# Editing a nanobody against a *Branchiibius hedensis* PIN-domain protein

The target, a predicted nucleic acid-binding protein with a PIN domain: MTFWTNSAATTDVLYLDTSAFLDRLFRQKDHGAVTDALMAAQRAGEPVVSSRLLRLEARRTQLRVGADWPAMDRQVRELHLLPVNEDVWRAAFDIEVHVKTLDALHLATCRLVGARLLSSDEQLRSAAAALGVPIA

The starting nanobody binder, numbered sequentially: QVKLEESGGGLVQAGGSLRLSCAASGRTNYIYPAGWFRQTPGKERELVAAIRWLSGRTHYADSVKGRFTISRDNAKSTVYLQMNSLKPEDTAVYYCAAKLGLNSPPYWGPGTQVTVSS

Structure prediction before any mutation:
């Protein structure tokens, strides 16, 4: 394996999906593990990225639970959100394991940038493992 | 599609310096990794230096460590190779390469000649 190809030993980008973001934000069951992973990435100088889907999903969750959007959006705006472009769309379309549509877009974005996945969604983590996406 | 264009090659005396640039255009949001390869006639293309776009982490061939520096400019979608202390054995065609993802096939530039005279 070389620096030119993806390897678990050489991944240096952390992909934060919406489930992990919300678990940390709302201090849900896995919030401690998510916070620990984010702090470790910060100490290592590793960028943390996500998809602009995260902002949309967070807004839909905010409306459902009645949370404070300005405060929530401040946390979202600190993230480096990658676009959902045609490359992401095609990569998501070509995923051969069953996942929900938005999860496929998250996985596709994660794979395209060679990141390891930080998620608290067990079904998404299982799909990622089946696709060879490293798990944080 | 991604298009890569190299510039900065040329003739230089041994001990001199050159800076190669590789401008990427098209769908460049996910260039990952990017790098420089070189090839002399009759030999296989070899990796010289690579950079992971998002993290900025770098890799160098042993023959160029300490002399060459790869870098990128996020705003310009451009990768650079600063080549110092050049030796005649650095003479080659230098190719820029980039991937849209670590598992995708690379895109290649047309190459630029670097010639180091003794």

All structures and binding outcomes here are computed, not measured.

## The CDR2 and CDR3 loops

The first mutant changes binder Thr58 to Phe in CDR2, and Lys99 to Gly and Leu100 to Phe in CDR3. Lys99 packs against target Trp4 and hydrogen-bonds to its backbone, while the other two only graze the target. Would the nanobody bind better or worse?

Prediction: worse, with no reliable pose. Stripping the side chain from 99 may matter, but so may the two added rings. The starting design remains the parent sequence, the best so far.

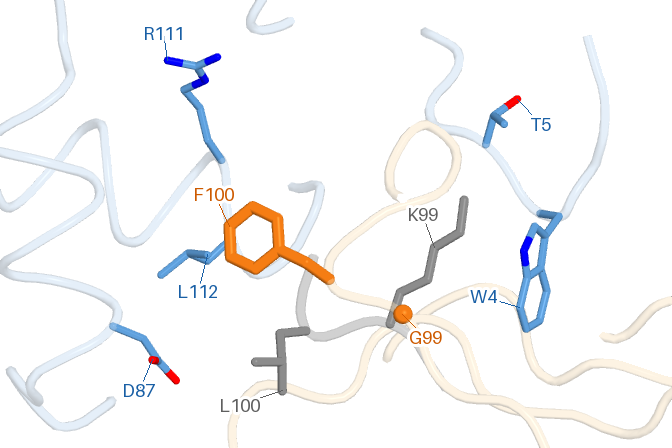
Leu100 to Phe and Lys99 to Gly, laid onto the parent's pose near target Trp4, Asp87 and Leu112, with old side chains gray, new ones orange and target residues blue. These views use one predicted model apiece and draw its polar contacts as dashes; the discussion ignores those that don't recur across predictions.

Binder Leu54 rests on target Val13 and Val113. With Leu54 to Ile, is binding tightened or loosened?

Prediction: tightened. Ile54 keeps both valines and adds target Pro47, so its branched shape probably suits this hydrophobic patch. Elsewhere, binder Arg27 gains a salt bridge to target Asp87 and binder Lys99 loses its hydrogen bond. This becomes the parent sequence.

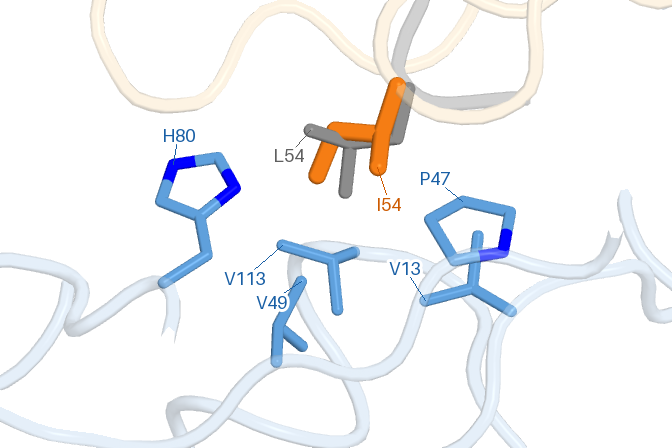
Leu54 to Ile beside target Val13, Pro47, Val49 and Val113.

Binder Leu102, in CDR3, leans on target Asn6. Is Leu102 to Asp tolerated without loss of affinity?

Prediction: no, much affinity is lost. Asp102 hardly reaches Asn6, and a short, charged side chain may be costly to dehydrate with so little contact in return. Leucine stays.

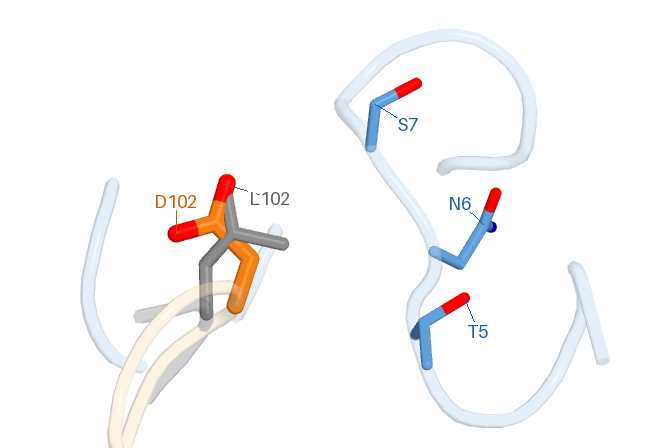
Leu102 to Asp near target Thr5, Asn6 and Ser7.

Binder Ile54 covers target Val13, Pro47 and Val113. Does Ile54 to Asn improve binding, or is it a liability?

Prediction: it's a serious liability, and no convincing pose emerges. Asparagine is similar in size, but these nonpolar side chains offer its amide no hydrogen-bond partners, which likely explains the loss. Isoleucine stays.

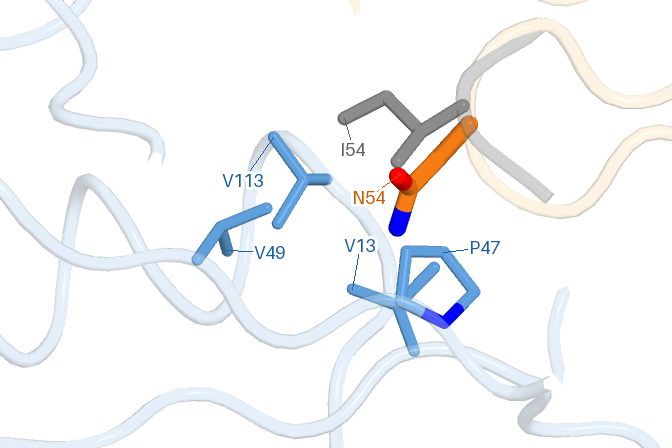
Ile54 to Asn, laid onto the parent's pose by target Val13, Pro47 and Val113.

Binder Ile51, in CDR2, only brushes target Phe3. Does Ile51 to Tyr compromise binding relative to the parent sequence?

Prediction: yes, severely, leaving the pose uncertain. So faint a contact does not explain this. The position usually faces into a nanobody's core, where tyrosine could distort the loop. The edit is dropped.

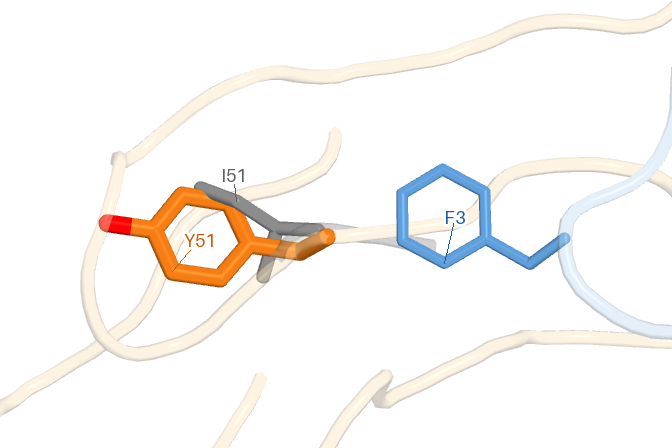
Ile51 to Tyr near target Phe3.

## CDR1 and the neighbouring loops

Binder Tyr30, in CDR1, nestles among target Leu82, Pro83, Asn85, Val88, Thr109, Leu112 and Val113, hydrogen-bonding to the Pro83 backbone. Binder Ala50 touches target Phe3 and Trp4, and binder Leu102 meets target Asn6. Would binding be better or worse after Tyr30 to Trp, Ala50 to Ser and Leu102 to Tyr?

Prediction: far worse, without a dependable pose. Tryptophan lacks the hydroxyl and may overfill the pocket, though the other edits could share the blame. None is kept.

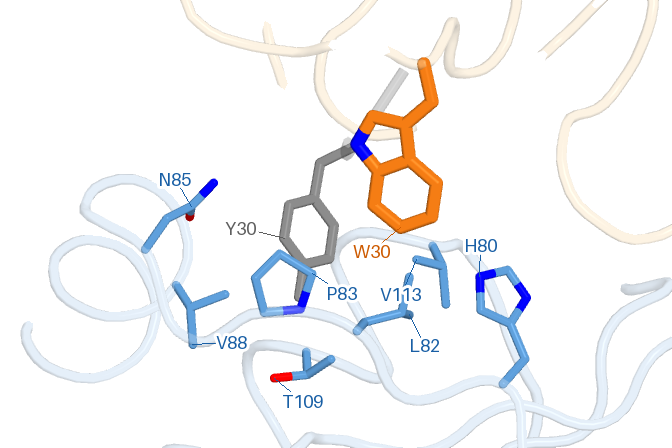
Tyr30 to Trp, laid onto the parent's pose among target Leu82, Pro83, Val88 and Val113.

Binder Asn29, Pro33 and Leu102 contact target Pro83, Trp4 and Asn6, respectively. With Asn29 to Asp, Pro33 to Ala and Leu102 to Lys, is binding tightened or loosened?

Prediction: greatly tightened. All three contacts survive, while Asp29 adds a hydrogen bond to target Asn85 and Lys102 reaches target Gly114. Binder Ile54 also picks up target Val49, and binder Lys99 regains its hydrogen bond. The gains plausibly add up, but no single edit can take the credit. All three enter the parent sequence.

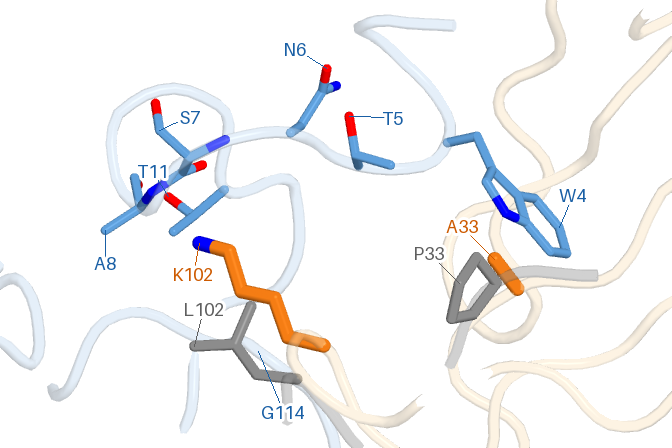
Leu102 to Lys and Pro33 to Ala near target Trp4, Asn6 and Gly114.

## Around target Asp12 and Asn85

Binder Ser55, in CDR2, hydrogen-bonds to target Asp12 and sits against target Pro47. Is Ser55 to Lys tolerated without loss of affinity?

Prediction: no, affinity falls sharply and the pose becomes unreliable. A positive charge beside aspartate sounds attractive, but lysine is probably too long for the spot where serine makes its close hydrogen bond. Serine stays.

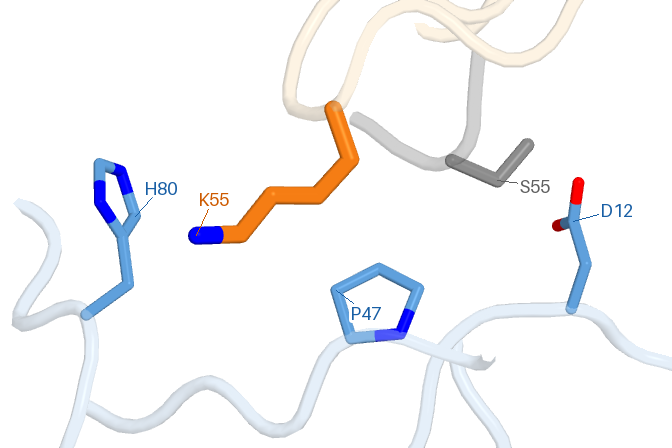
Ser55 to Lys beside target Asp12, Pro47 and His80.

Binder Arg27, in CDR1, lies against target Glu86 and forms a salt bridge with Asp87, although the like charge of target Arg90 is close. Binder Leu100 skims target Leu112. Do Arg27 to Asp and Leu100 to Trp improve binding, or are they a liability?

Prediction: together, a liability. Asp27 gives up the salt bridge and hydrogen-bonds to target Asn85, while binder Asp29 loses its bond to that residue. Trp100 merely grazes target Asp87. Reversing the charge beside two acids is a likely cause, though it is not tested alone. Both edits are dropped.

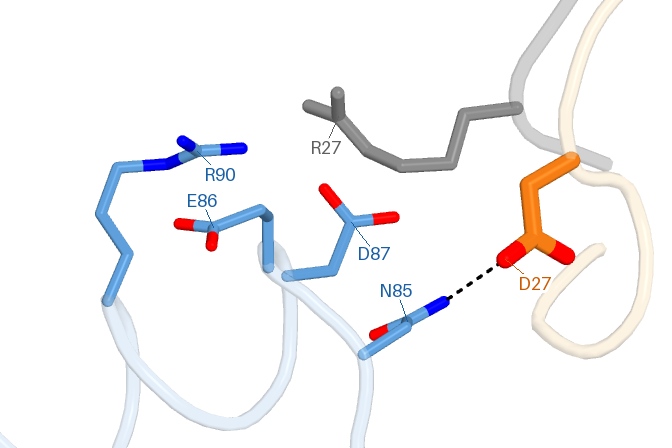
Arg27 to Asp near target Asn85, Glu86, Asp87 and Arg90.

Binder Tyr30 still fills its pocket, and binder Ala50 touches target Phe3. Do Tyr30 to Asp and Ala50 to Tyr compromise binding relative to the parent sequence?

Prediction: yes, badly. Asp30 makes only a hydrogen bond to target Asn85, and Tyr50 meets target Trp4. Emptying a largely hydrophobic pocket probably hurts, although the added bulk at 50 may too. Neither edit is kept.

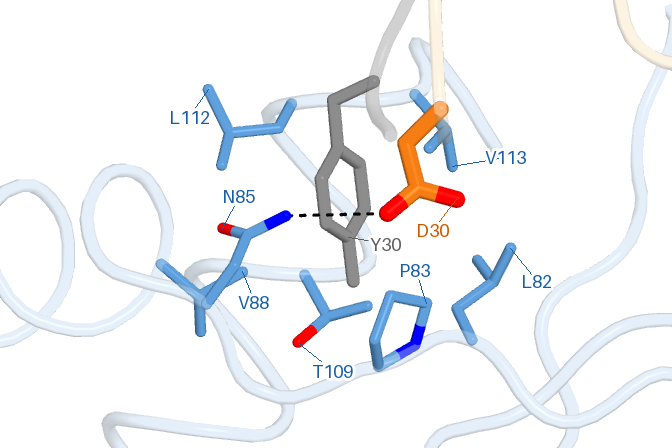
Tyr30 to Asp among target Leu82, Pro83, Asn85, Val88 and Leu112.

Binder Arg27 pairs with target Asp87, and binder Asp29 bonds to target Asn85. In CDR2, Arg52 forms a salt bridge with target Asp12 and hydrogen-bonds to the backbone of target Phe3 and Thr10. Would binding be better or worse after Arg27 to Ser, Asp29 to Leu and Arg52 to Gly?

Prediction: much worse, with no trustworthy pose. Removing two salt bridges and several hydrogen bonds at once is presumably too costly. The parent sequence stands.

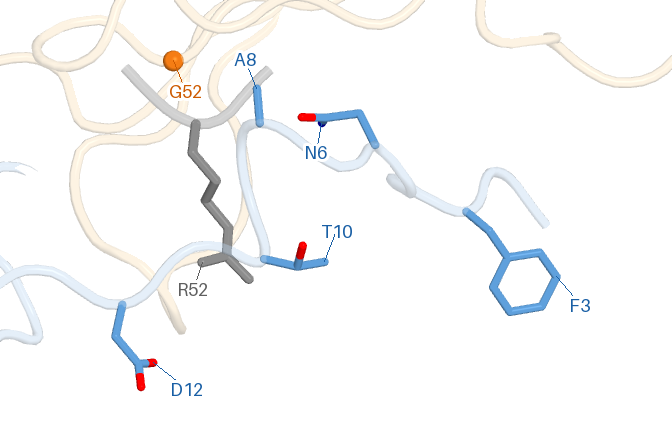
Arg52 to Gly near target Phe3, Thr10 and Asp12.

## The target's N-terminal stretch and the patch around Val113

Binder Lys99 packs against target Trp4 and bonds to its backbone, while binder Asn103, also in CDR3, has no lasting contact. With Lys99 to Glu and Asn103 to Asp, is binding tightened or loosened?

Prediction: tightened. Glu99 lies against target Thr2 and Phe3, and Asp103 brushes Thr2. Phe3 gains binder Phe37 and Ala97 as partners but loses binder Ala50 and Arg52. Neither new acid forms a salt bridge, so the benefit may come from resettling the target's N-terminal stretch. Both edits join the parent sequence.

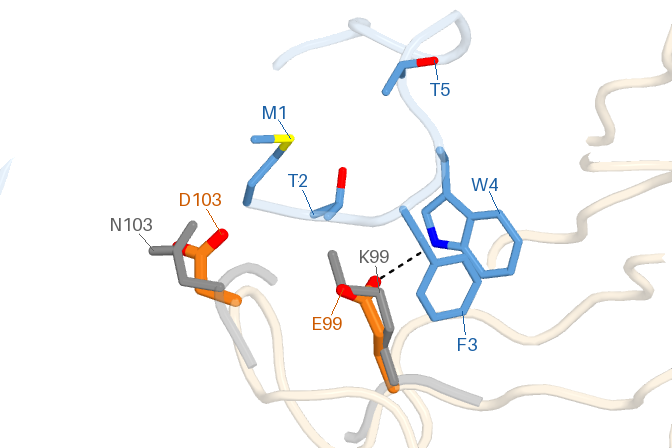
Lys99 to Glu and Asn103 to Asp near target Thr2, Phe3 and Trp4.

Binder Arg52 now contacts only target Asp12, still through a salt bridge. Is Arg52 to Ala tolerated without loss of affinity?

Prediction: no, affinity is lost. Ala52 makes no steady contact, and binder Ser55 stops packing against Asp12. Arginine's reach and charge seem to help hold this acid in place, so it stays.

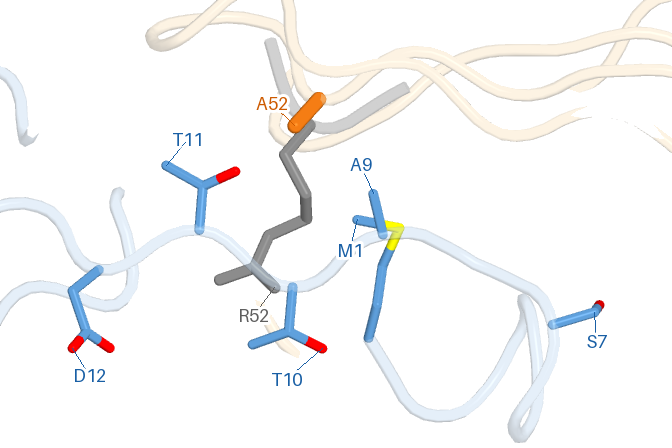
Arg52 to Ala near target Thr10, Thr11 and Asp12.

Binder Lys102 rests on target Gly114 and shares a backbone-to-backbone hydrogen bond with target Leu112. Does Lys102 to Ile improve binding, or is it a liability?

Prediction: it's a liability. Ile102 loses that bond and only skims target Arg111, Leu112 and Gly114. Branching next to the backbone may hinder the close approach that flexible lysine allows. Lysine stays.

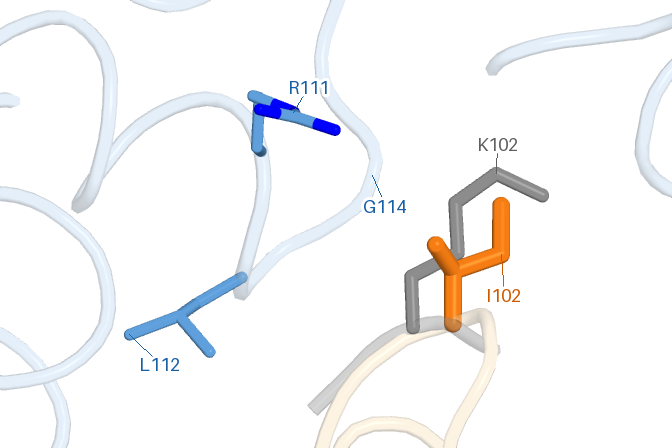
Lys102 to Ile beside target Arg111, Leu112 and Gly114.

Binder Ile54 spans target Val13, Pro47, Val49 and Val113, while binder Ala97 and Pro106 in CDR3 both touch target Phe3. Do Ile54 to Ala, Ala97 to Val and Pro106 to Arg compromise binding relative to the parent sequence?

Prediction: yes. Val97 and Arg106 still meet Phe3, but Ala54 reaches only Val13, and binder Tyr30 and Tyr32 lose target Val113. Thinner hydrophobic packing is a plausible cause, though the three edits cannot be separated. None is kept.

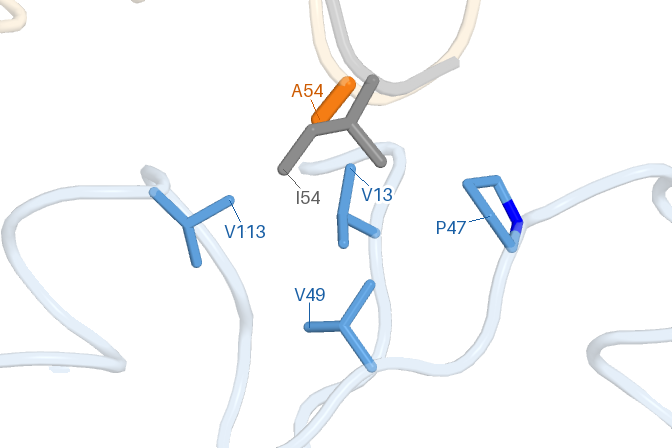
Ile54 to Ala by target Val13, Pro47, Val49 and Val113.

## What this target wants

The best design carries Asn29 to Asp, Pro33 to Ala, Leu54 to Ile, Lys99 to Glu, Leu102 to Lys and Asn103 to Asp. It is predicted to bind far better than the start, with a confidently modelled interface.

Its sequence: QVKLEESGGGLVQAGGSLRLSCAASGRTDYIYAAGWFRQTPGKERELVAAIRWISGRTHYADSVKGRFTISRDNAKSTVYLQMNSLKPEDTAVYYCAAELGKDSPPYWGPGTQVTVSS

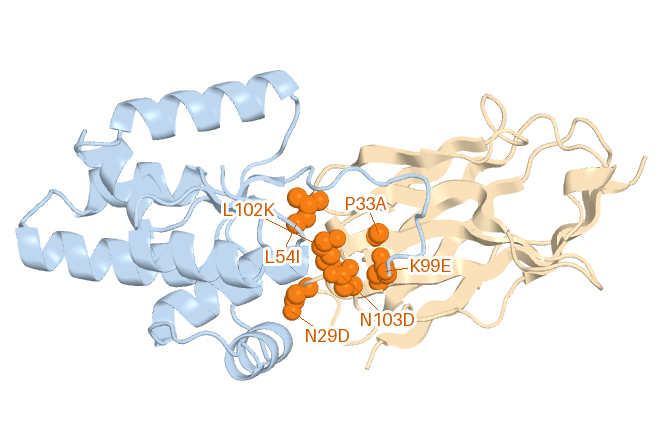
The final complex, with the target pale blue, the binder pale orange and side chains that differ from the start as orange spheres.

The predictions favor two hydrophobic anchors on the binder. Isoleucine at 54 covers target Val13, Pro47, Val49 and Val113, and tyrosine at 30 fills the pocket by target Leu82, Val88 and Leu112, though that position is only ever edited alongside others. Target Phe3 and Trp4 are cradled by binder Ala33, Phe37, Leu47, Ala50, Ala97, Glu99 and Pro106.

Around these, the favored binder offers target Asp12 a long, positive Arg52 and a small, hydrogen-bonding Ser55, and places flexible Lys102 by target Leu112 and Gly114. With less direct evidence, it also keeps Arg27 for target Asp87, Asp29 for target Asn85, and acids at 99 and 103.

On the binder, the predictions argue against a polar residue at 54, a bulky ring at 51, a long side chain at 55, a shortened one at 52, and aspartate or isoleucine at 102.